# Changing a minibinder against an Actinomycetes carbonic anhydrase

The target was a carbonic anhydrase from Actinomycetes.

Target sequence: MTAIDTLLQRNQDHPETVGDRSNARPGLKVAILTCMDARIRVGDVFGLGEGEVHVLRNAGGVVTDDVIRSLALSQRKLGTEEVLIMQHTGCGVSSVTEDDFKDELESECGVRPTWSVEAFRDVEDSVRRSVRRVKRSPYLPHVDKVRGFVYDVTTGKISEVE

Starting binder, a 78-residue minibinder: SIRARIAALEEELARVVARRQEVDDAYEALDREIIARGGGKMTKEDEAILDRLQAELIRLNARIREINRQLRELRAQL

A model of the two together, with the target as the first chain:
């Protein structure tokens, strides 16, 4: 049995009860970007109800071109106006360097990636860089309410980055 | 005339877009250099440069949007 089979069995055993889902626009008009780290449960961090926010996740919770693509669609087609960027302490992306990881990939696979690993050593600097990337984008109509945070995975507390 | 106003805005748009490209290239070059040389650690000098470039990009983005808004309005009157 695969882990995916386990997830399918859980879906069958615990059918979801859904309410009215006719409106796809997030009720709080916020898009949240955070790390894909499995310990981060976004709904619990912010006490979210159904349909309140968009949630985007990637390795590190960093703003890449694909994040900008997603935010542009979120703002222009689904009405969000605010961006919350949350990265976290002890992130695996902070434990690698760009060149070391790419050297490993090239050595094993025979091809060196052209994309950025987005490795960072200081999570607050990484958050600031991501906030700047959103604010400078020509594609986002709403860049006046972009705020960055660090989530402490050991305590569950968040702190805003200036 | 409407056509003269359109031509003037199109000329300005070309200059603003070109300037935005120059500023964006400078921003991207420094951002990549910061990532390469220290895992993304920014000095105060780096922050000041990026802040200045970001402020200019924000202003240029806003001007491009406004020019295109005016062009759409004027072209609809033809």
């Amino acid at each position: 049995m695969t882990a995916i089979d386990t997830l399918l069995q859980r879906n069958q055993d615990h059918p979801e009860t859904v309410g009215d889902r006719s409106n796809a626009r997030p009720g709080l008009k916020v898009a949240i970007l955070t790390c894909m780290d499995a310990r981060i449960r976004v709904g619990d961090v912010f006490g979210l109800g159904e349909g309140e926010v968009h949630v985007l996740r990637n390795a590190g919770g960093v703003v890449t071109d694909d994040v900008i693509r997603s935010l542009a669609l979120s703002q222009r087609k689904l009405g969000t106006e605010e961006v919350l960027i949350m990265q976290h302490t002890g992130c695996g992306v902070s434990s690698v360097t760009e060149d070391d990881f790419k050297d490993e990939l090239e050595s094993e696979c025979g091809v060196r990636p052209t994309w950025s690993v987005e490795a960072f050593r200081d999570v607050e600097d990484s958050v600031r860089r991501s906030v700047r990337r959103v604010k400078r984008s020509p594609y986002l109509p709403h860049v006046d309410k972009v705020r960055g945070f660090v989530y402490d995975v050991t305590t569950g507390k968040i702190s805003e980055v200036e | 005339s409407i056509r003269a106003r359109i031509a003037a805005l199109e000329e300005e748009l070309a200059r603003v877009v070109a300037r935005r490209q120059e500023v964006d290239d400078a921003y991207e070059a420094l951002d990549r250099e910061i990532i390469a040389r220290g895992g993304g650690k920014m000095t105060k000098e780096d922050e000041a440069i990026l802040d200045r470039l970001q402020a200019e990009l924000i202003r240029l983005n806003a001007r491009i949007r406004e020019i295109n808004r005016q062009l759409r309005e004027l072209r609809a009157q033809l």

Every structure and outcome here came from computation, and none was measured in an experiment.

## Y27R, K41Q, L57Q and N61R

When Y27R, K41Q, L57Q and N61R were introduced, the predicted complex was weaker. The changes spanned the binder's first helix (27), connecting loop (41) and second helix (57 and 61). Neither the starting design nor this variant could be placed reliably on the target, so no contacts explained the drop. The starting design remained the parent sequence.

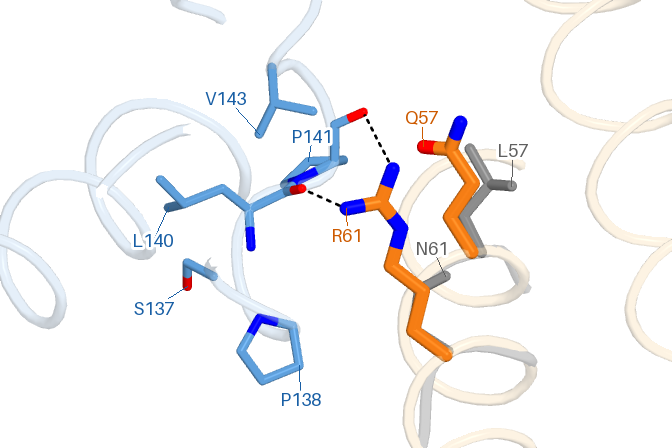
N61R and L57Q near target S137, P138 and L140, with the old binder laid onto the new pose, old side chains in gray, new ones in orange and target residues in blue. Dashes in these pictures mark polar contacts in a single prediction; the discussion ignores those that don't recur across predictions.

## E28D, D31N, I34P and M42E

The effect of E28D, D31N, I34P and M42E on predicted binding was a reduction. The binder's placement stayed uncertain. Proline lacks the backbone NH that a helix relies on, so I34P may have disturbed the first helix, but it was not tested separately.

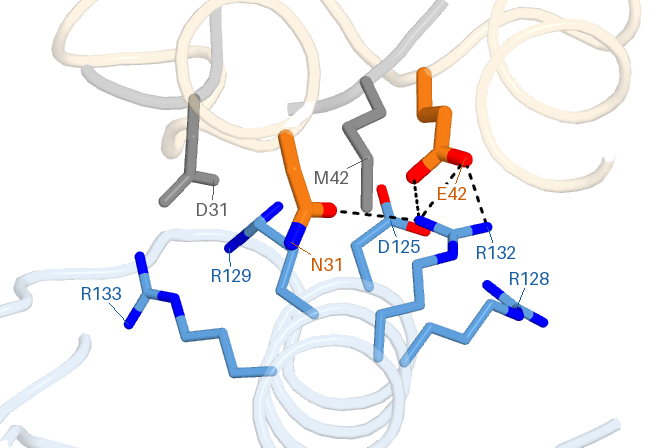
D31N and M42E with target D125, R129, R132 and R133.

## E28Q, K41R and I58L

Our model suggested that E28Q, K41R and I58L hindered recognition of the target. These were mild changes: an acid became an amide, a base another base, and isoleucine its isomer. With no dependable pose, the cause was unclear, and the parent sequence stayed as it was.

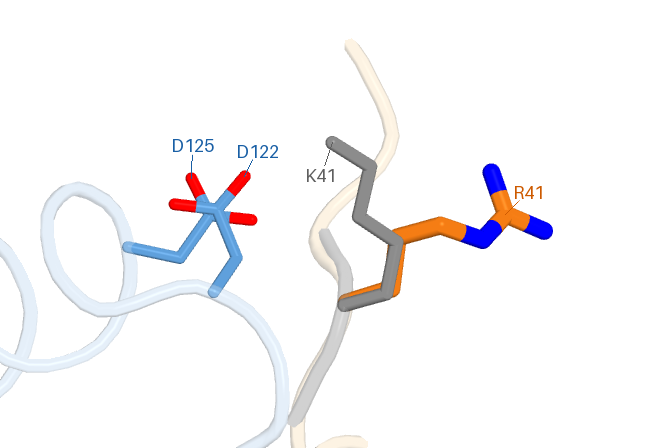
K41R with target D122 and D125.

## V17K and E47T

The thing to know about V17K and E47T was that they left the predicted interaction about where it had been. K17, in the first helix, found no lasting contact, while T47, in the second, only grazed target R132. Neither was kept.

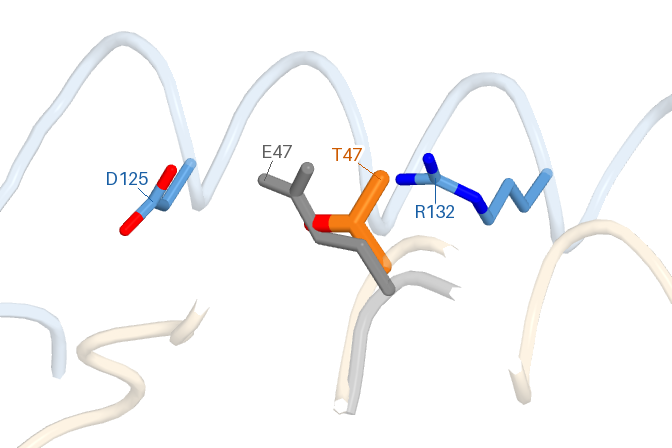
E47T with target D125 and R132.

## D31E and Q54M

When D31E and Q54M were introduced, the predicted complex was far tighter. The binder now had a well-defined pose. E31, in the first helix, lay against target R129 and formed a salt bridge with R133. M54, in the second, rested against target R132 and K135.

Glutamate reaches one carbon farther than aspartate, and methionine offers a flexible, nonpolar surface to the hydrocarbon stems of arginine and lysine. Both plausibly suited this basic target helix, though their shares of the gain could not be separated. This variant became the parent sequence.

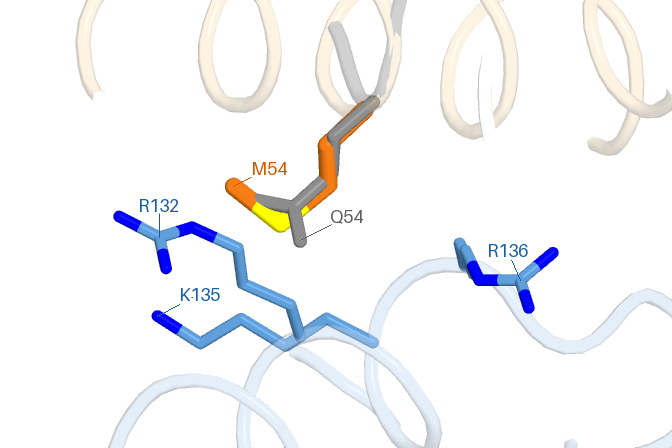
Q54M with target R132, K135 and R136.

## K41L and N61L

The effect of K41L and N61L on computed binding, judged against the new parent sequence, was a reduction. K41, in the loop, had formed a salt bridge with target D122, whereas leucine made no lasting contact. N61 had hydrogen-bonded to the backbone of target R136 and S137 and leaned on P138. L61 lay against R136 and P138, but its side chain could not make hydrogen bonds.

Elsewhere, binder E28 lost its salt bridge with target R136, and M42 its backbone hydrogen bond to D125. The new contacts, including one from binder R65 to the backbone of target L140, apparently did not compensate.

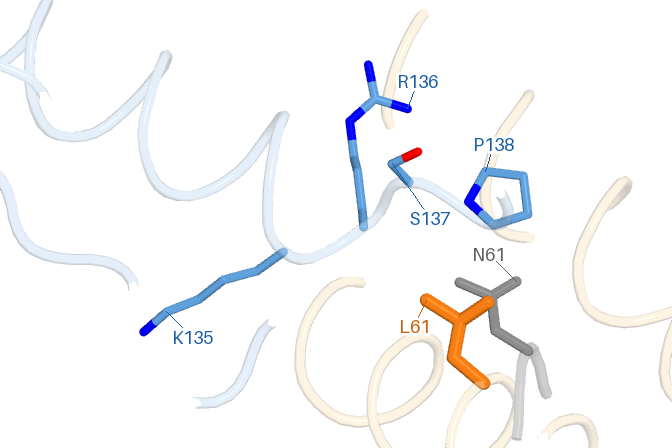
N61L with target R136, S137 and P138.

## E47Q

Our model suggested that E47Q hindered recognition of the target. Binder E47 had sat close to target D125, a like charge, and glutamine removed that pairing while hydrogen-bonding to R132. However, binder M42 lost its backbone hydrogen bond to D125, and I58 came away from K135, although M54 gained contact with R136. The losses may have outweighed the local relief, and E47 stayed.

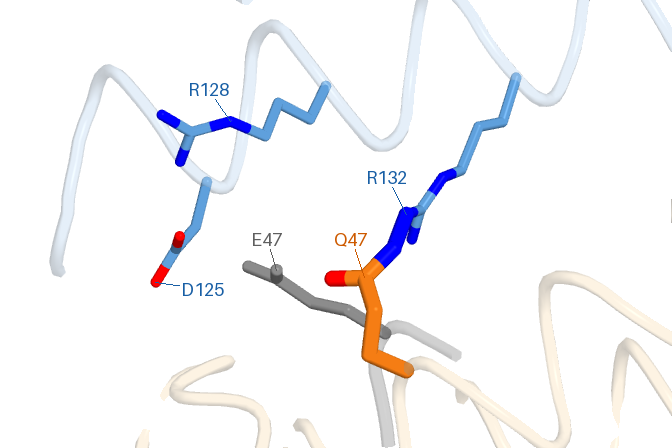
E47Q with target D125, R128 and R132.

## D51N

The thing to know about D51N was that it weakened the predicted interaction. D51, in the second helix, had formed a salt bridge with target R132, which asparagine merely brushed. The M42 hydrogen bond to target D125 and the M54 contact with K135 also disappeared. Asparagine is nearly the same shape as aspartate, so this lone change suggested that the negative charge mattered. D51 was retained.

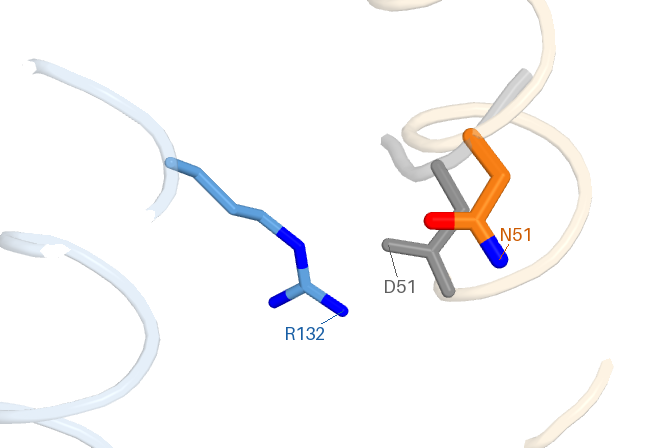
D51N with target R132.

## E28R, E31A and D51R

When E28R, E31A and D51R were introduced, the predicted complex was far weaker. The three acids had paired with target R136, R133 and R132, respectively, and without them the binder had no reliable pose. Removing those salt bridges while pointing arginines at an arginine-rich surface probably turned attraction into repulsion.

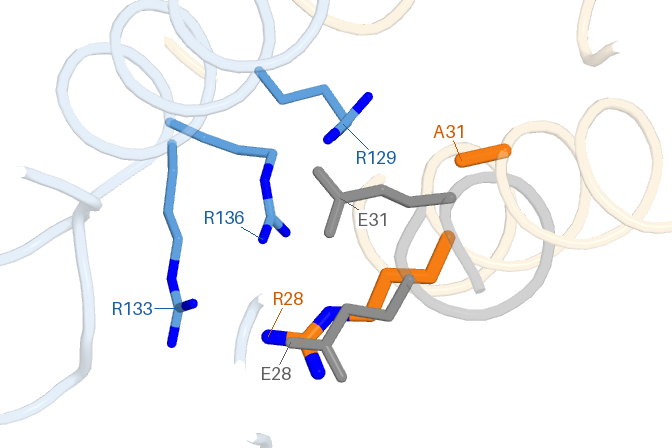
E28R and E31A with target R129, R133 and R136.

## E28R, I35A, K44E and E73R

The effect of E28R, I35A, K44E and E73R on predicted binding was a large reduction. The pose became uncertain even with E31 and D51 intact. E28R reversed a charge facing target R136, and I35A trimmed a first-helix side chain that had rested on R129. Those were likelier causes than the changes at K44 and E73, which had had no lasting target contact.

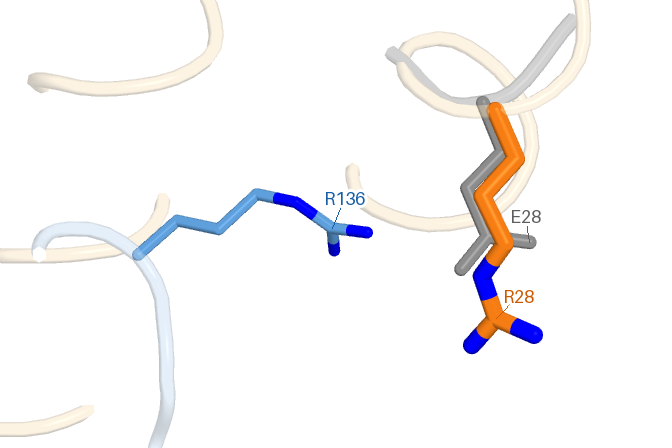
E28R with target R136.

## M42S

Our model suggested that M42S enhanced recognition of the target. This loop residue hydrogen-bonded to target D125 through its backbone both before and after the change. The new contact appeared nearby, where binder E47 gained a salt bridge with target R132. A small, polar serine may have let the loop and the start of the second helix settle more favorably. The variant became the parent sequence.

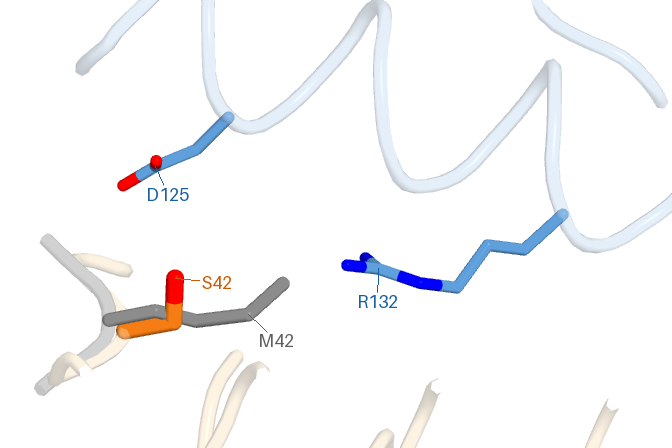
M42S with target D125 and R132.

## R20P, Y27W, E31L and D51Q

The thing to know about R20P, Y27W, E31L and D51Q was that they greatly weakened the predicted interaction. R20 had hydrogen-bonded to the backbone of target R136 and touched P138, Y27 had lain against R132 and R136, and E31 and D51 had supplied salt bridges. No trustworthy pose remained. Lost charges, a bulkier ring and a proline within the first helix could each have contributed.

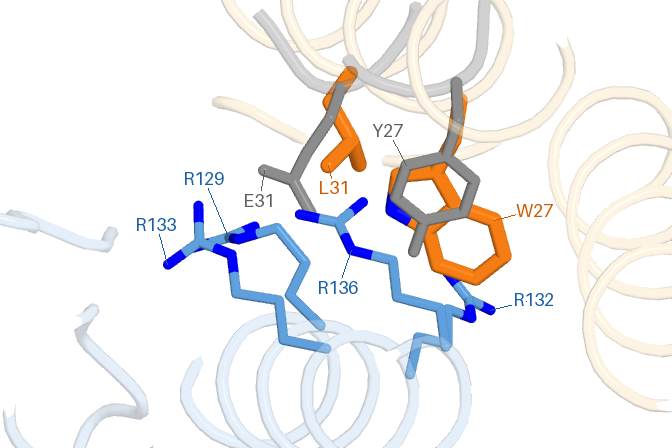
Y27W and E31L with target R129, R132, R133 and R136.

## E28S, I35F, E47F and I58T

When E28S, I35F, E47F and I58T were introduced, the modelled complex was far weaker, with no settled placement. The acids that had paired with target R136 and R132 were gone, as were the isoleucines that had rested on R129 and K135. Charge and nonpolar fit changed together, so no single change could be blamed.

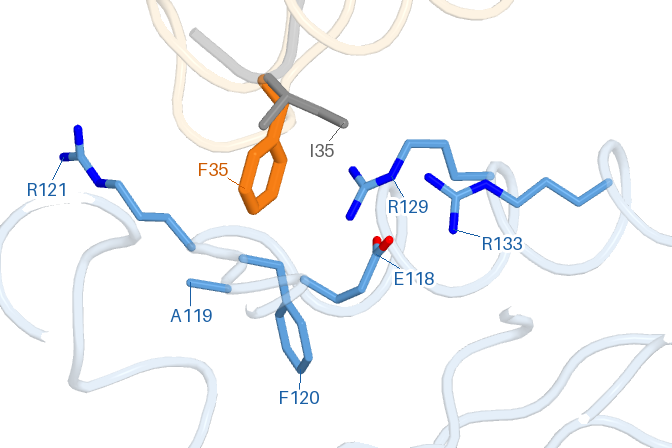
I35F with target F120, R121, R129 and R133.

## R20A, Y27L, K41G and N61Q

The effect of R20A, Y27L, K41G and N61Q on predicted binding was a large reduction. A20 had no lasting target contact, L27 kept R136 but lost R132, and G41 gave up the salt bridge with D122. Q61 still hydrogen-bonded to the backbone of R136 but no longer engaged S137 or P138.

Binder E31 picked up salt bridges with target R132 and R136, while D51 lost its own and I58 left K135. New charge pairs apparently could not make up for losses spread across the interface.

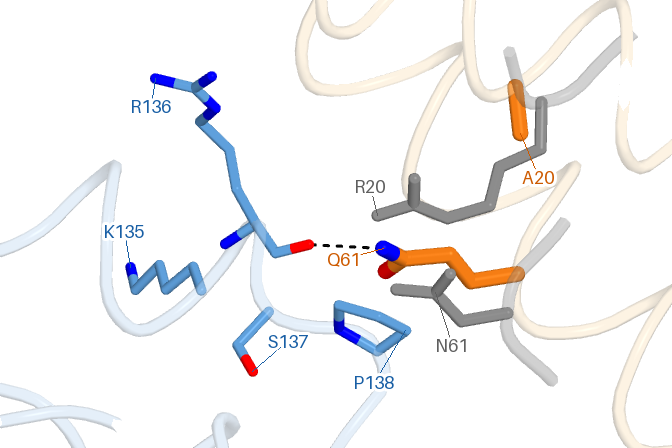
N61Q and R20A with target R136, S137 and P138.

## E31V and E47K

Our model suggested that E31V and E47K severely hindered recognition of the target. The binder could no longer be positioned reliably. Valine could not replace the E31 salt bridge with target R133. Lysine at 47 might have complemented target D125, but it also put a positive charge where glutamate had paired with R132. The M42S variant remained the parent sequence.

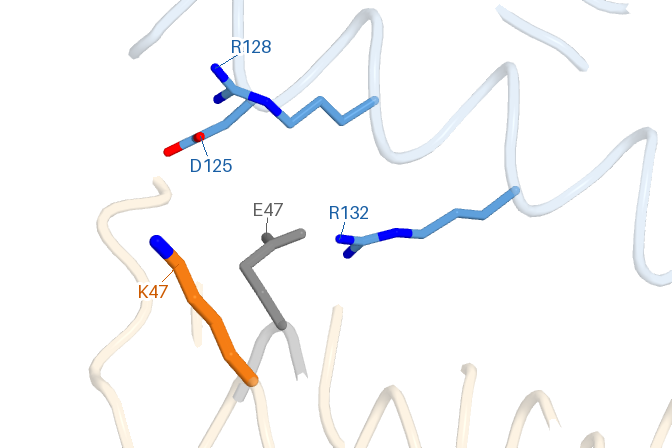
E47K with target D125, R128 and R132.

## D24E, E28M and A55E

The thing to know about D24E, E28M and A55E was that they strengthened the predicted interaction. In the first helix, E24 kept the salt bridge that aspartate had made with target R136. M28 gave up its bridge and only skimmed R136, so an acid there was dispensable in this setting. Position 55, in the second helix, had no lasting target contact either way.

The contacts did not explain the gain, though glutamate's longer reach or greater helix preference at 24 might have helped. All three changes entered the parent sequence.

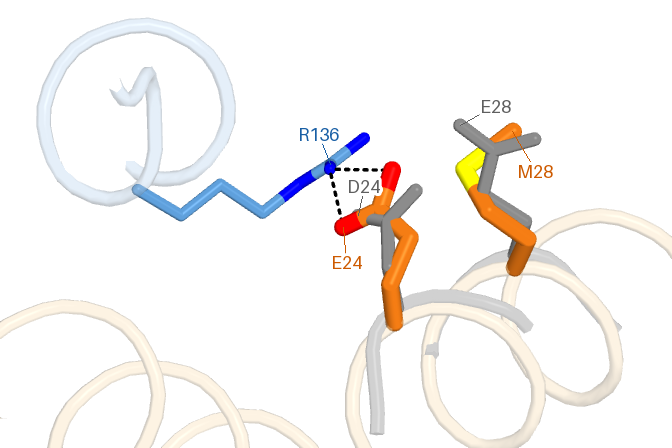
D24E and E28M with target R136.

## M28W, E31I and E47Q

When M28W, E31I and E47Q were introduced, the predicted complex was far weaker and its pose uncertain. The changes removed acids that had paired with target R133 and R132 and put a bulky ring where methionine had grazed R136. As with the earlier nonpolar replacements of E31, the accompanying changes prevented a verdict on that position alone.

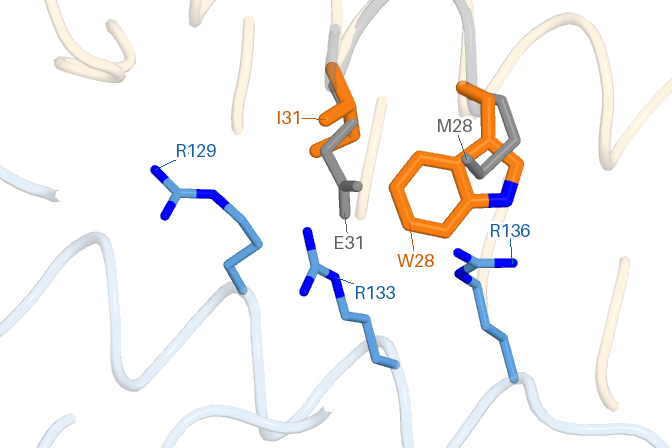
E31I and M28W with target R129, R133 and R136, with the variant laid onto the earlier design's pose.

## L30F, I34V, E47Q and L57H

The effect of L30F, I34V, E47Q and L57H on predicted binding was an improvement. L57, in the second helix, had rested against target R136, and histidine kept that contact while adding a hydrogen bond to its backbone. Q47 lay against target R128, giving up both the salt bridge with R132 and the like-charge pairing with D125. Neither F30 nor V34 had a lasting target contact. Elsewhere, binder M54 gained R136, while R20 left P138 and E31 lost its bridge with R133.

The H57 hydrogen bond was a plausible contributor, but was never isolated. E47Q alone had lowered predicted binding in an earlier parent sequence, so it was either context-dependent or carried by its companions. All four changes were kept.

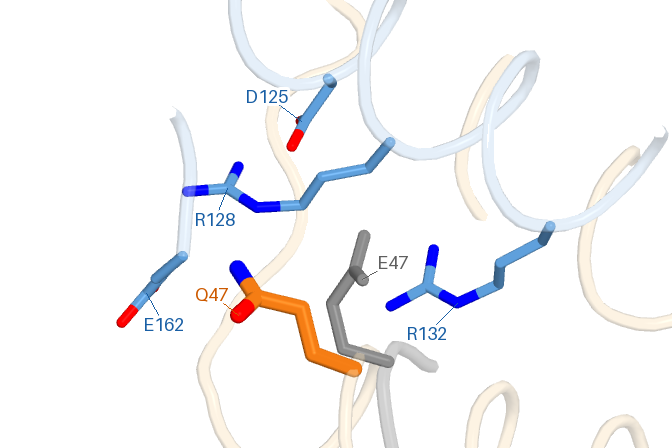
E47Q with target D125, R128 and R132.

## The final design

That last variant was the best overall, with a confidently modelled interface and far stronger predicted binding than the start. It carried D24E, E28M, L30F, D31E, I34V, M42S, E47Q, Q54M, A55E and L57H.

Final binder: SIRARIAALEEELARVVARRQEVEDAYMAFEREVIARGGGKSTKEDQAILDRLMEEHIRLNARIREINRQLRELRAQL

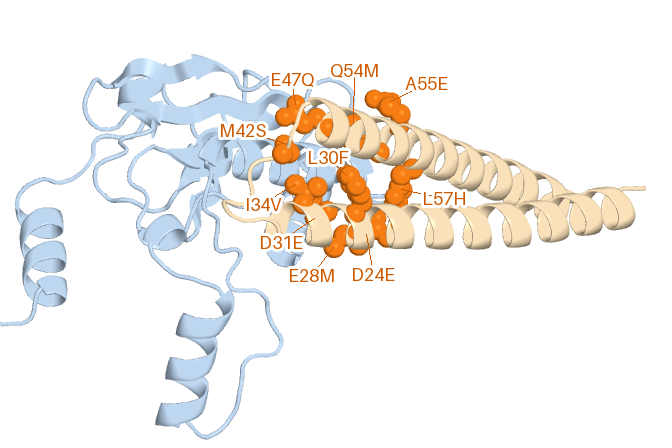
The whole final complex, with the target in pale blue, the binder in pale orange and side chains that differ from the start as orange spheres.

## What this target wants from a binder

The predictions favored a binder that met the target's basic helix with both negative charge and nonpolar surface. Acids at binder positions 24 and 51 paired with target R136 and R132, with D51 supported by a single-change test. Y27, I35, L50, M54 and I58 supplied aromatic or aliphatic surface against target R129, R132, K135 and R136. Glutamate was favored at 31, although it ended up resting on R129 without its earlier salt bridge.

At the edges, the predictions favored polar partners. In the binder's loop, K41 paired with target D122, and the small S42 hydrogen-bonded to D125, in the final design through both backbone and side chain. H57 and N61 offered hydrogen bonds to the backbone of target R136, with N61 also touching P138. Positions 28 and 47 could do without an acid, given suitable company.

The things to avoid were neutralizing D51 and, on the evidence of combined changes only, putting positive charges opposite the target's arginines, making position 31 nonpolar, stripping the polar groups from 41 and 61, or placing proline in the first helix.